A nanobody against a Schistosoma ADF-H domain protein

The most distinctive residue of this site is a methionine, a flexible, greasy side chain on a helical face otherwise rich in charge, next to a strongly acidic loop. The target is an ADF-H domain-containing protein from Schistosoma, and the binder is a 116-residue nanobody. All the structures and outcomes here are computed, and none has been measured in an assay.

Target sequence: MDSGIRCQQSCIEAFEALKIHKHQRYLLFRICNKKEIEFLAGGDRKKNYDDLKNELIKAAMEGDGRYAVYDYETEGQAATLIFILWVPSSLDPKVKLLYAASKEAFKAKLDGVKHEVQINDVDEIDEQEIYRKVHKLS

Starting nanobody: QVQLQESGGGLVQPGGSLRLSCAASGDVSRIDIEGWYRQSPGKQRELVATILSNGSTVHVYSVKGRFTISRENAKNAWYLQMNSLKPEDTGVYYCHALLRGSRGSWGQGTQVTVSS

Predicted complex (target, then binder):
Amino acid sequence: MDSGIRCQQSCIEAFEALKIHKHQRYLLFRICNKKEIEFLAGGDRKKNYDDLKNELIKAAMEGDGRYAVYDYETEGQAATLIFILWVPSSLDPKVKLLYAASKEAFKAKLDGVKHEVQINDVDEIDEQEIYRKVHKLS
Amino acid sequence: QVQLQESGGGLVQPGGSLRLSCAASGDVSRIDIEGWYRQSPGKQRELVATILSNGSTVHVYSVKGRFTISRENAKNAWYLQMNSLKPEDTGVYYCHALLRGSRGSWGQGTQVTVSS
Repeated sequence: MDSGIRCQQSCIEAFEALKIHKHQRYLLFRICNKKEIEFLAGGDRKKNYDDLKNELIKAAMEGDGRYAVYDYETEGQAATLIFILWVPSSLDPKVKLLYAASKEAFKAKLDGVKHEVQINDVDEIDEQEIYRKVHKLS
Repeated sequence: QVQLQESGGGLVQPGGSLRLSCAASGDVSRIDIEGWYRQSPGKQRELVATILSNGSTVHVYSVKGRFTISRENAKNAWYLQMNSLKPEDTGVYYCHALLRGSRGSWGQGTQVTVSS
């Protein structure tokens, strides 16, 4: 066993469905029971980043973080998969650490993710702030 | 730029009520998600209530049924009605606006003290 956090099979299935079949725009994952990463929910292709943003804010209201995968598809362009680590600064430090420590092991199971962003500050959750981080713009 | 100013804080007895107001000025058309946060002594700032981009409201469990966030678009203002106040509600309350295209904006905070 590596760092002690397991990834449930549903996470792999959801990711492959998004990557290969394009059924969903985004996926949400959480750490449950301090032991496992589980697939929590996805947004269908009609959803957009505002819908994901609302879900991230709801997680913060529950005192939790999230891993997310968002298909940042520009019309007429190849899809780009972005991995988002959402650990708002208001979280219990133990929760933040658990998400940060488990990230690399989880990402390793998600083949084809091109970009990663970490969001700790609610002021950075806007879509243009994500865009700037992905493209390393100042 | 968007500037935010809170008002309505104060000292109140347990069981009492307060209404906080946040007035926004500047480039207010960029405001996407309105919120109220609070910071208790020795703790980090936490989200208390928010109006999401679709207009729906969400409240943290500890204030559900007692606090209500609302918005008055004509005045570029939003409010936090706080009823049945408890000593654990004591803290500095901040209004917050998530902005499209930039980092969000914060007010300077207003003190709420619930004490007999």

Numbering runs sequentially along each chain and follows no antibody scheme. The methionine is the target's Met61, which shares its helix with Asp50, Lys53, Asn54, Ile57 and Lys58. The acidic loop runs from Asp121 to Asp126. In the starting model, the nanobody's CDR1 and CDR2 face the helix, while CDR3 lies mostly along the loop. A script chooses the swaps, and each mutant is built on the best design so far and compared with it.

The first mutant changes serine 56 to aspartate in CDR2. Its complex is predicted to hold about as tightly as the starting one. Neither side chain makes a lasting contact with the target, so the new charge presumably has nothing to act on. The serine stays.

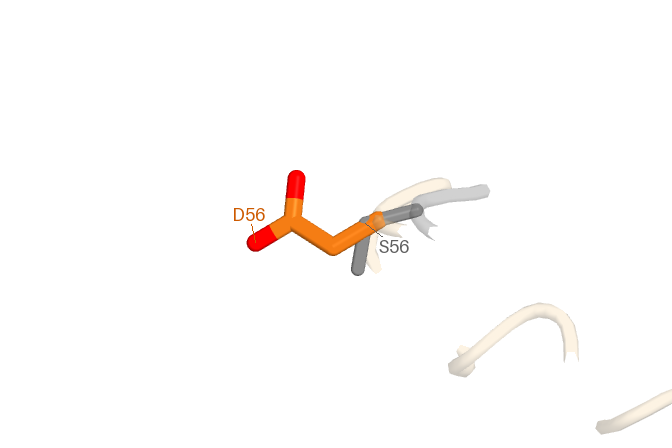
Serine 56 to aspartate, with the old side chain gray and the new one orange; target residues are blue in the close-ups, but none is near enough to be drawn here. These views use one predicted model apiece and draw its polar contacts as dashes; the discussion ignores those that don't recur across predictions.

With glycine 104 changed to lysine in CDR3, the predicted hold on the target loosens. The glycine only grazes the target's Asp123, whereas the lysine packs against it and forms a salt bridge. That looks attractive, but the binder's framework Trp106 loses its own packing on Asp123. The lysine may be displacing a better partner, or the loop may need glycine's flexibility. The swap is dropped.

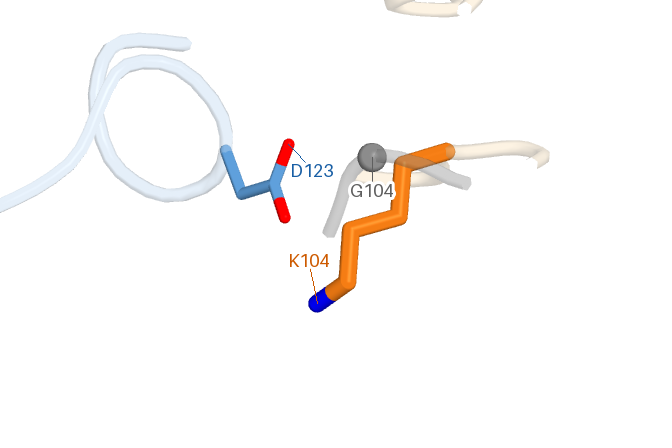
Glycine 104 to lysine, beside the target's Asp123.

Next, aspartate 32 goes to serine in CDR1 and valine 58 to arginine in CDR2. Under this pair, the modelled interface becomes far weaker. Asp32 had a salt bridge to the target's Lys53, although it also sat near the like charges of Asp50 and Asp126, and Val58 packed on Met61. The mutant has no reliable placement, so there are no new contacts to read. Either swap could be responsible, and neither is kept.

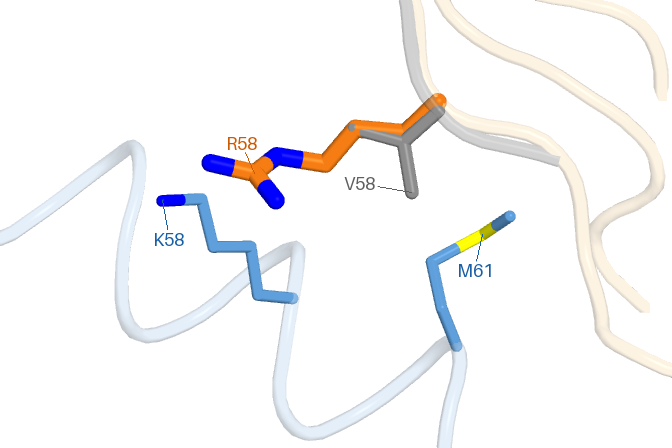
Valine 58 to arginine, laid onto the earlier design's pose, with the target's Lys58 and Met61.

Another mutant takes isoleucine 33 to threonine in CDR1 and glycine 101 to tryptophan in CDR3. Predicted binding after these swaps is stronger. Ile33 packed on the target's Lys53 and Ile57, and the smaller threonine just brushes Ile57. At 101, the backbone keeps its hydrogen bond to the target's Asp126 and loses the one to Arg132, while the new ring lies against Gln128. The binder's Ser102 also gains a backbone hydrogen bond to Gln128. That added surface could explain the gain, but this mutant cannot separate the swaps. Both go forward in the best design so far.

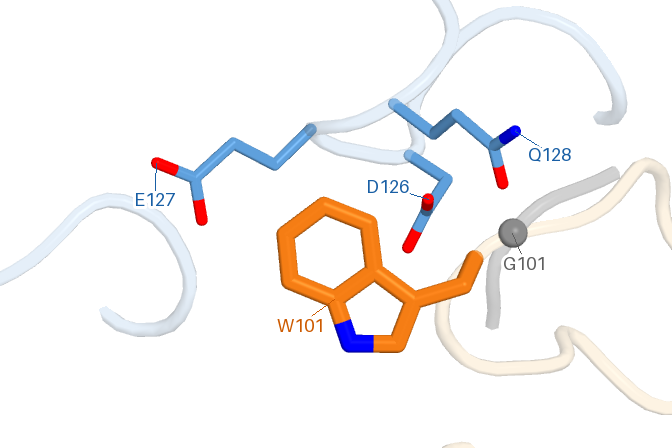
Glycine 101 to tryptophan, with the target's Asp126, Glu127 and Gln128.

Changing aspartate 32 to tyrosine and serine 102 to glutamate leaves the computed hold far looser. The salt bridge from Asp32 to the target's Lys53 is given up, and with no convincing pose, the fate of the backbone bond from 102 to Gln128 is unknown. Tyrosine may be too bulky, or glutamate unwelcome so near the acidic loop. Both are discarded.

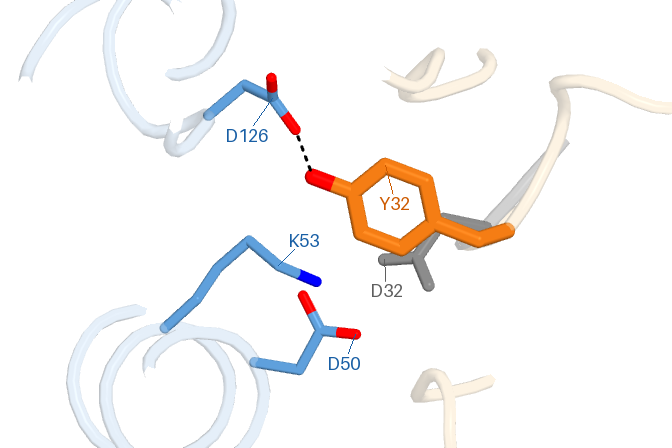
Aspartate 32 to tyrosine, with the target's Asp50, Lys53 and Asp126.

The mutant with asparagine 54 changed to aspartate, in CDR2, is predicted to bind more tightly than the best design so far. Old and new side chains alike make only glancing contact with the target's own Asn54, so the contacts do not explain the improvement. A longer-range attraction to the lysines on the helix is possible, but that is a guess. Asp54 is carried forward.

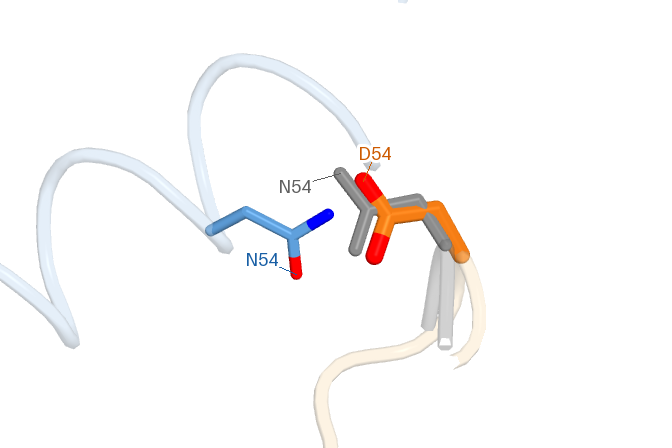
The binder's asparagine 54 to aspartate, beside the target's Asn54.

Once valine 58 is changed to proline, the predicted grip tightens. Both residues pack on the target's Met61, so no new partner accounts for this. Proline offers a compact nonpolar surface, which suits methionine, and it also restricts the backbone, perhaps steadying this end of CDR2. It joins the best design so far.

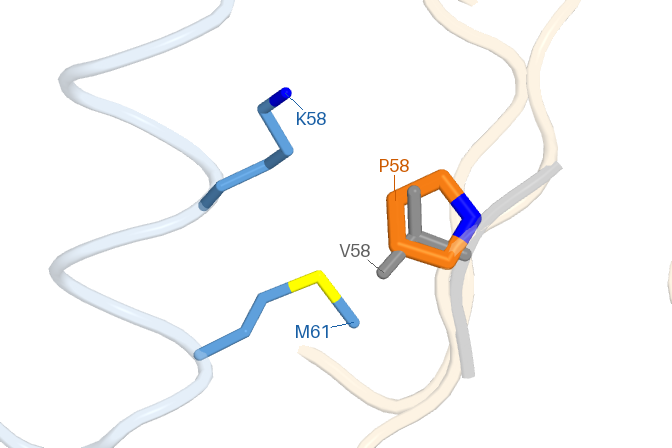
Valine 58 to proline, with the target's Lys58 and Met61.

Under proline 58 to arginine together with glycine 104 to arginine, the interface is expected to become much weaker. Pro58 sat on the target's Met61 and Gly104 skimmed Asp123, but the mutant cannot be placed with any confidence. Arginine at 58 has now appeared twice in such a mutant, and lysine at 104 was unfavorable by itself, so both swaps are suspect. Neither is retained.

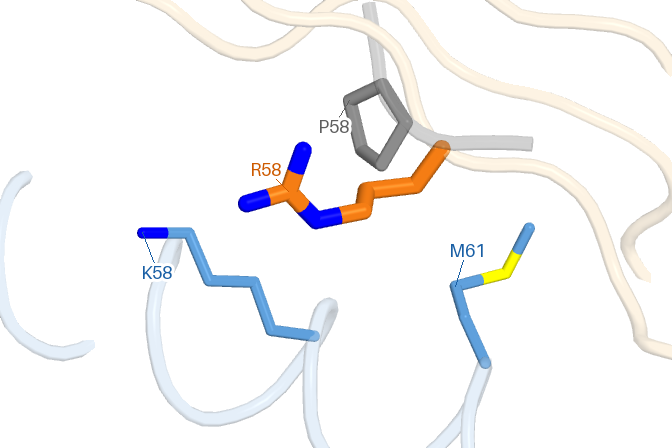
Proline 58 to arginine, with the target's Lys58 and Met61.

In CDR2, leucine 52 now goes to isoleucine and serine 53 to alanine. Computed binding after this pair is far weaker. Leu52 lay across the target's Asn54, Ile57 and Lys58, and Ser53 hydrogen-bonded to that same asparagine. No trustworthy pose remains. The swaps look mild, but isoleucine branches closer to the backbone and alanine lacks the hydroxyl, and either might spoil a close fit. The original residues stay.

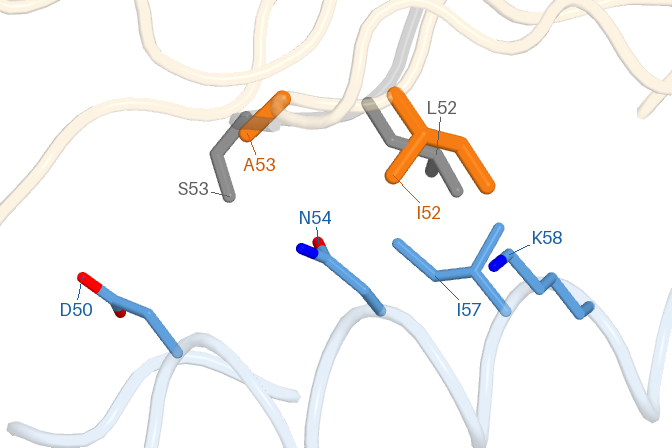
Leucine 52 to isoleucine and serine 53 to alanine, with the target's Asp50, Asn54, Ile57 and Lys58.

Swapping leucine 52 to serine along with leucine 99 to lysine, in CDR3, leaves the predicted hold much looser. The model again finds no dependable arrangement. Serine is too small to cover the stretch of helix that Leu52 did, while Leu99 had only a faint contact with the target's Asp126. That makes 52 the likelier cause, though it is not isolated. Both leucines remain.

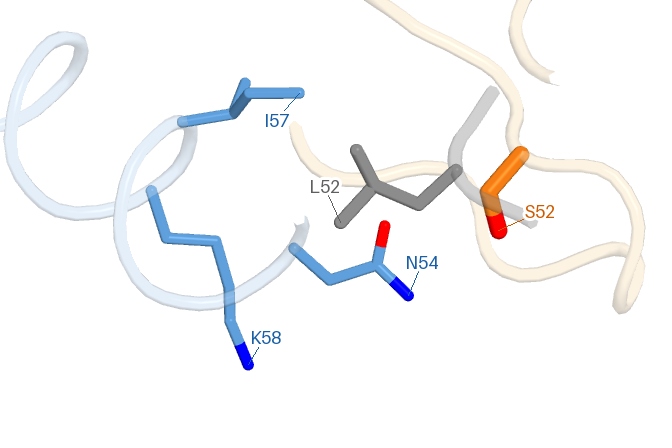
Leucine 52 to serine, laid onto the earlier design's pose, with the target's Asn54, Ile57 and Lys58.

The complex with arginine 103 changed to tyrosine, in CDR3, is predicted to be far less tight. The arginine forms salt bridges with the target's Asp121, Asp123 and Glu124, and packs against Asp123 and Glu124 as well. The tyrosine has no stable contact with the target at all. A long, positive side chain suits this cluster of carboxylates, and a neutral ring apparently cannot stand in for it. Arg103 is kept.

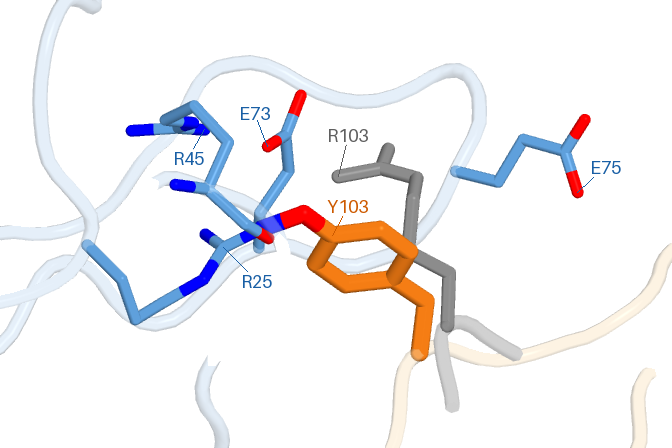
Arginine 103 to tyrosine, with the old binder laid onto the new pose and the target's Arg25, Arg45, Glu73 and Glu75 drawn.

When tryptophan 101 returns to glycine, the modelled hold loosens sharply. The backbone hydrogen bond to the target's Asp126 survives, but the packing on Gln128 goes, and a new hydrogen bond from the binder's Ser53 to the target's Asp50 does not make up for it. This isolates the tryptophan and suggests that, in the present design, its broad ring matters a great deal. It stays.

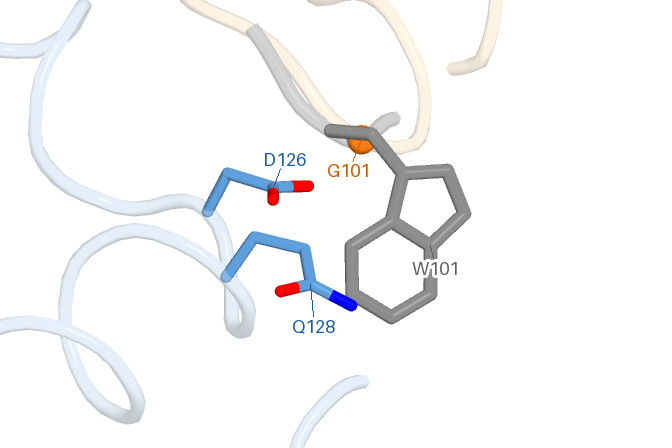
Tryptophan 101 to glycine, with the target's Asp126 and Gln128.

Under threonine 33 to alanine and aspartate 54 to glutamate, the computed interface becomes far weaker. Thr33 only brushed the target's Ile57, and Asp54 the target's Asn54, yet the mutant has no credible pose. Such light contacts do not explain so large a loss, and the pair is set aside.

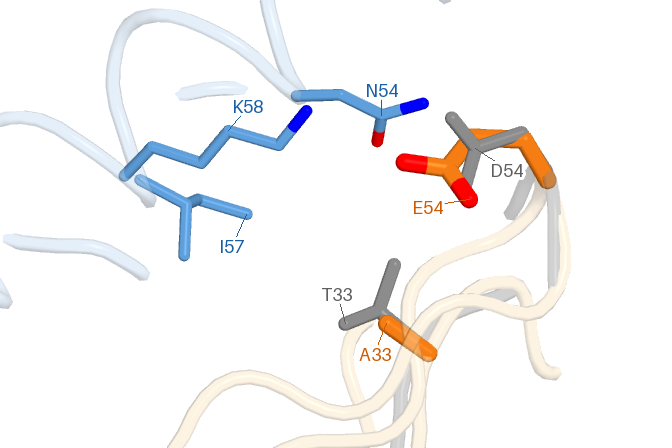
Aspartate 54 to glutamate and threonine 33 to alanine, with the target's Asn54, Ile57 and Lys58.

Aspartate 32 to serine is then tried alone, and predicted binding is about the same. The serine hardly reaches the target's Lys53, so the salt bridge is lost, but so is the repulsion from Asp50, and the two may roughly cancel. This points toward arginine 58 as the trouble in the earlier pairing with this serine, although the design has changed since then. Asp32 stays in place.

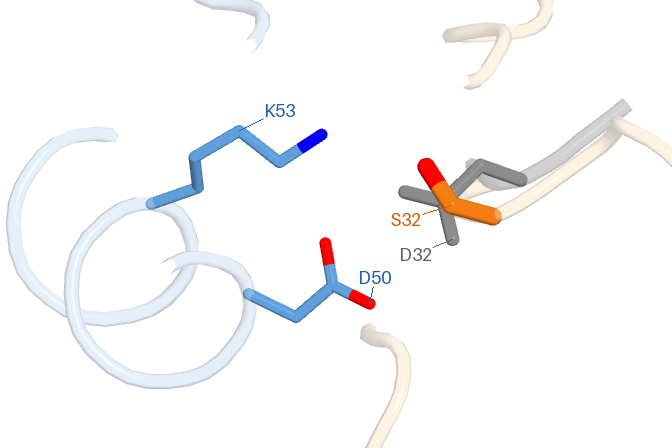
Aspartate 32 to serine, with the target's Asp50 and Lys53.

Changing proline 58 to tryptophan leaves the expected hold far looser. The tryptophan still packs on the target's Met61 and now reaches Lys58 too, so touching more of the target is no benefit here. Taken with the valine and proline results, this suggests a spot that suits a compact side chain, where a large ring may disturb the fit around it. The proline is retained.

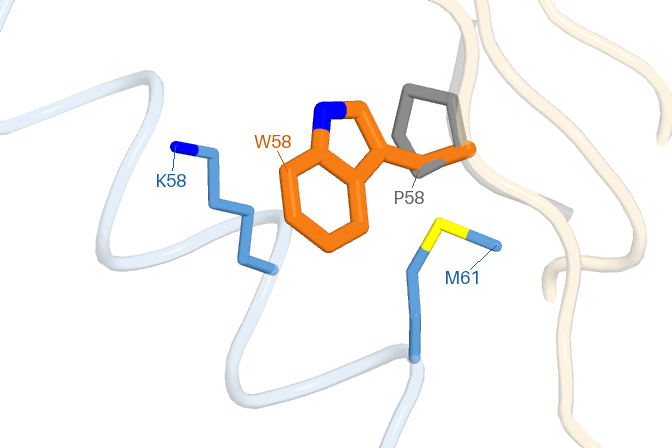
Proline 58 to tryptophan, with the target's Lys58 and Met61.

The best design overall carries isoleucine 33 to threonine, asparagine 54 to aspartate, valine 58 to proline and glycine 101 to tryptophan. It is predicted to bind far better than the starting nanobody, with a confidently modelled interface.

Final nanobody: QVQLQESGGGLVQPGGSLRLSCAASGDVSRIDTEGWYRQSPGKQRELVATILSDGSTPHVYSVKGRFTISRENAKNAWYLQMNSLKPEDTGVYYCHALLRWSRGSWGQGTQVTVSS

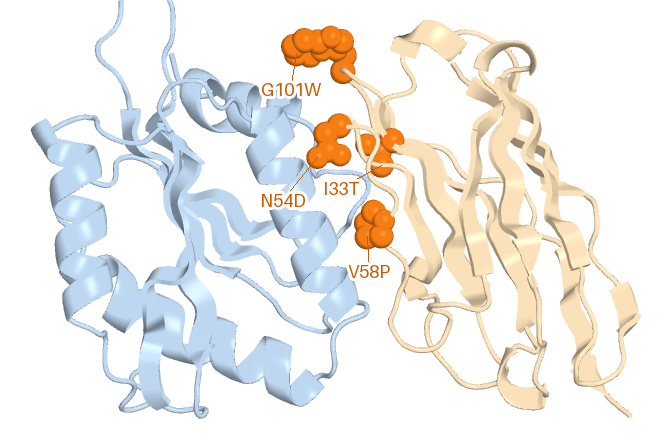
The whole final complex, with the target pale blue, the binder pale orange and the side chains that differ from the start as orange spheres.

On the target's helix, the predictions favor compact nonpolar cover for Met61, supplied by the binder's Pro58 alongside Leu47 and Thr50. They favor keeping Leu52 across Asn54, Ile57 and Lys58, with the Ser53 hydroxyl bonded to Asn54, though these two were only changed in pairs. Aspartate is preferred to asparagine at binder position 54, while 32 accepts aspartate or serine, and 56 serine or aspartate.

Along the acidic loop, the predictions favor arginine at binder position 103 for Asp121, Asp123 and Glu124, and a broad ring at 101 against Gln128. The binder's His96, Leu98 and Trp106 complete the modelled cover of that loop, and Arg100 pairs with the target's Asp50, but none of these was varied. The things to avoid are bulk and probably positive charge at 58, stripping the ring from 101 or the charge from 103, and a long basic side chain at 104, where a new salt bridge comes with the loss of existing packing.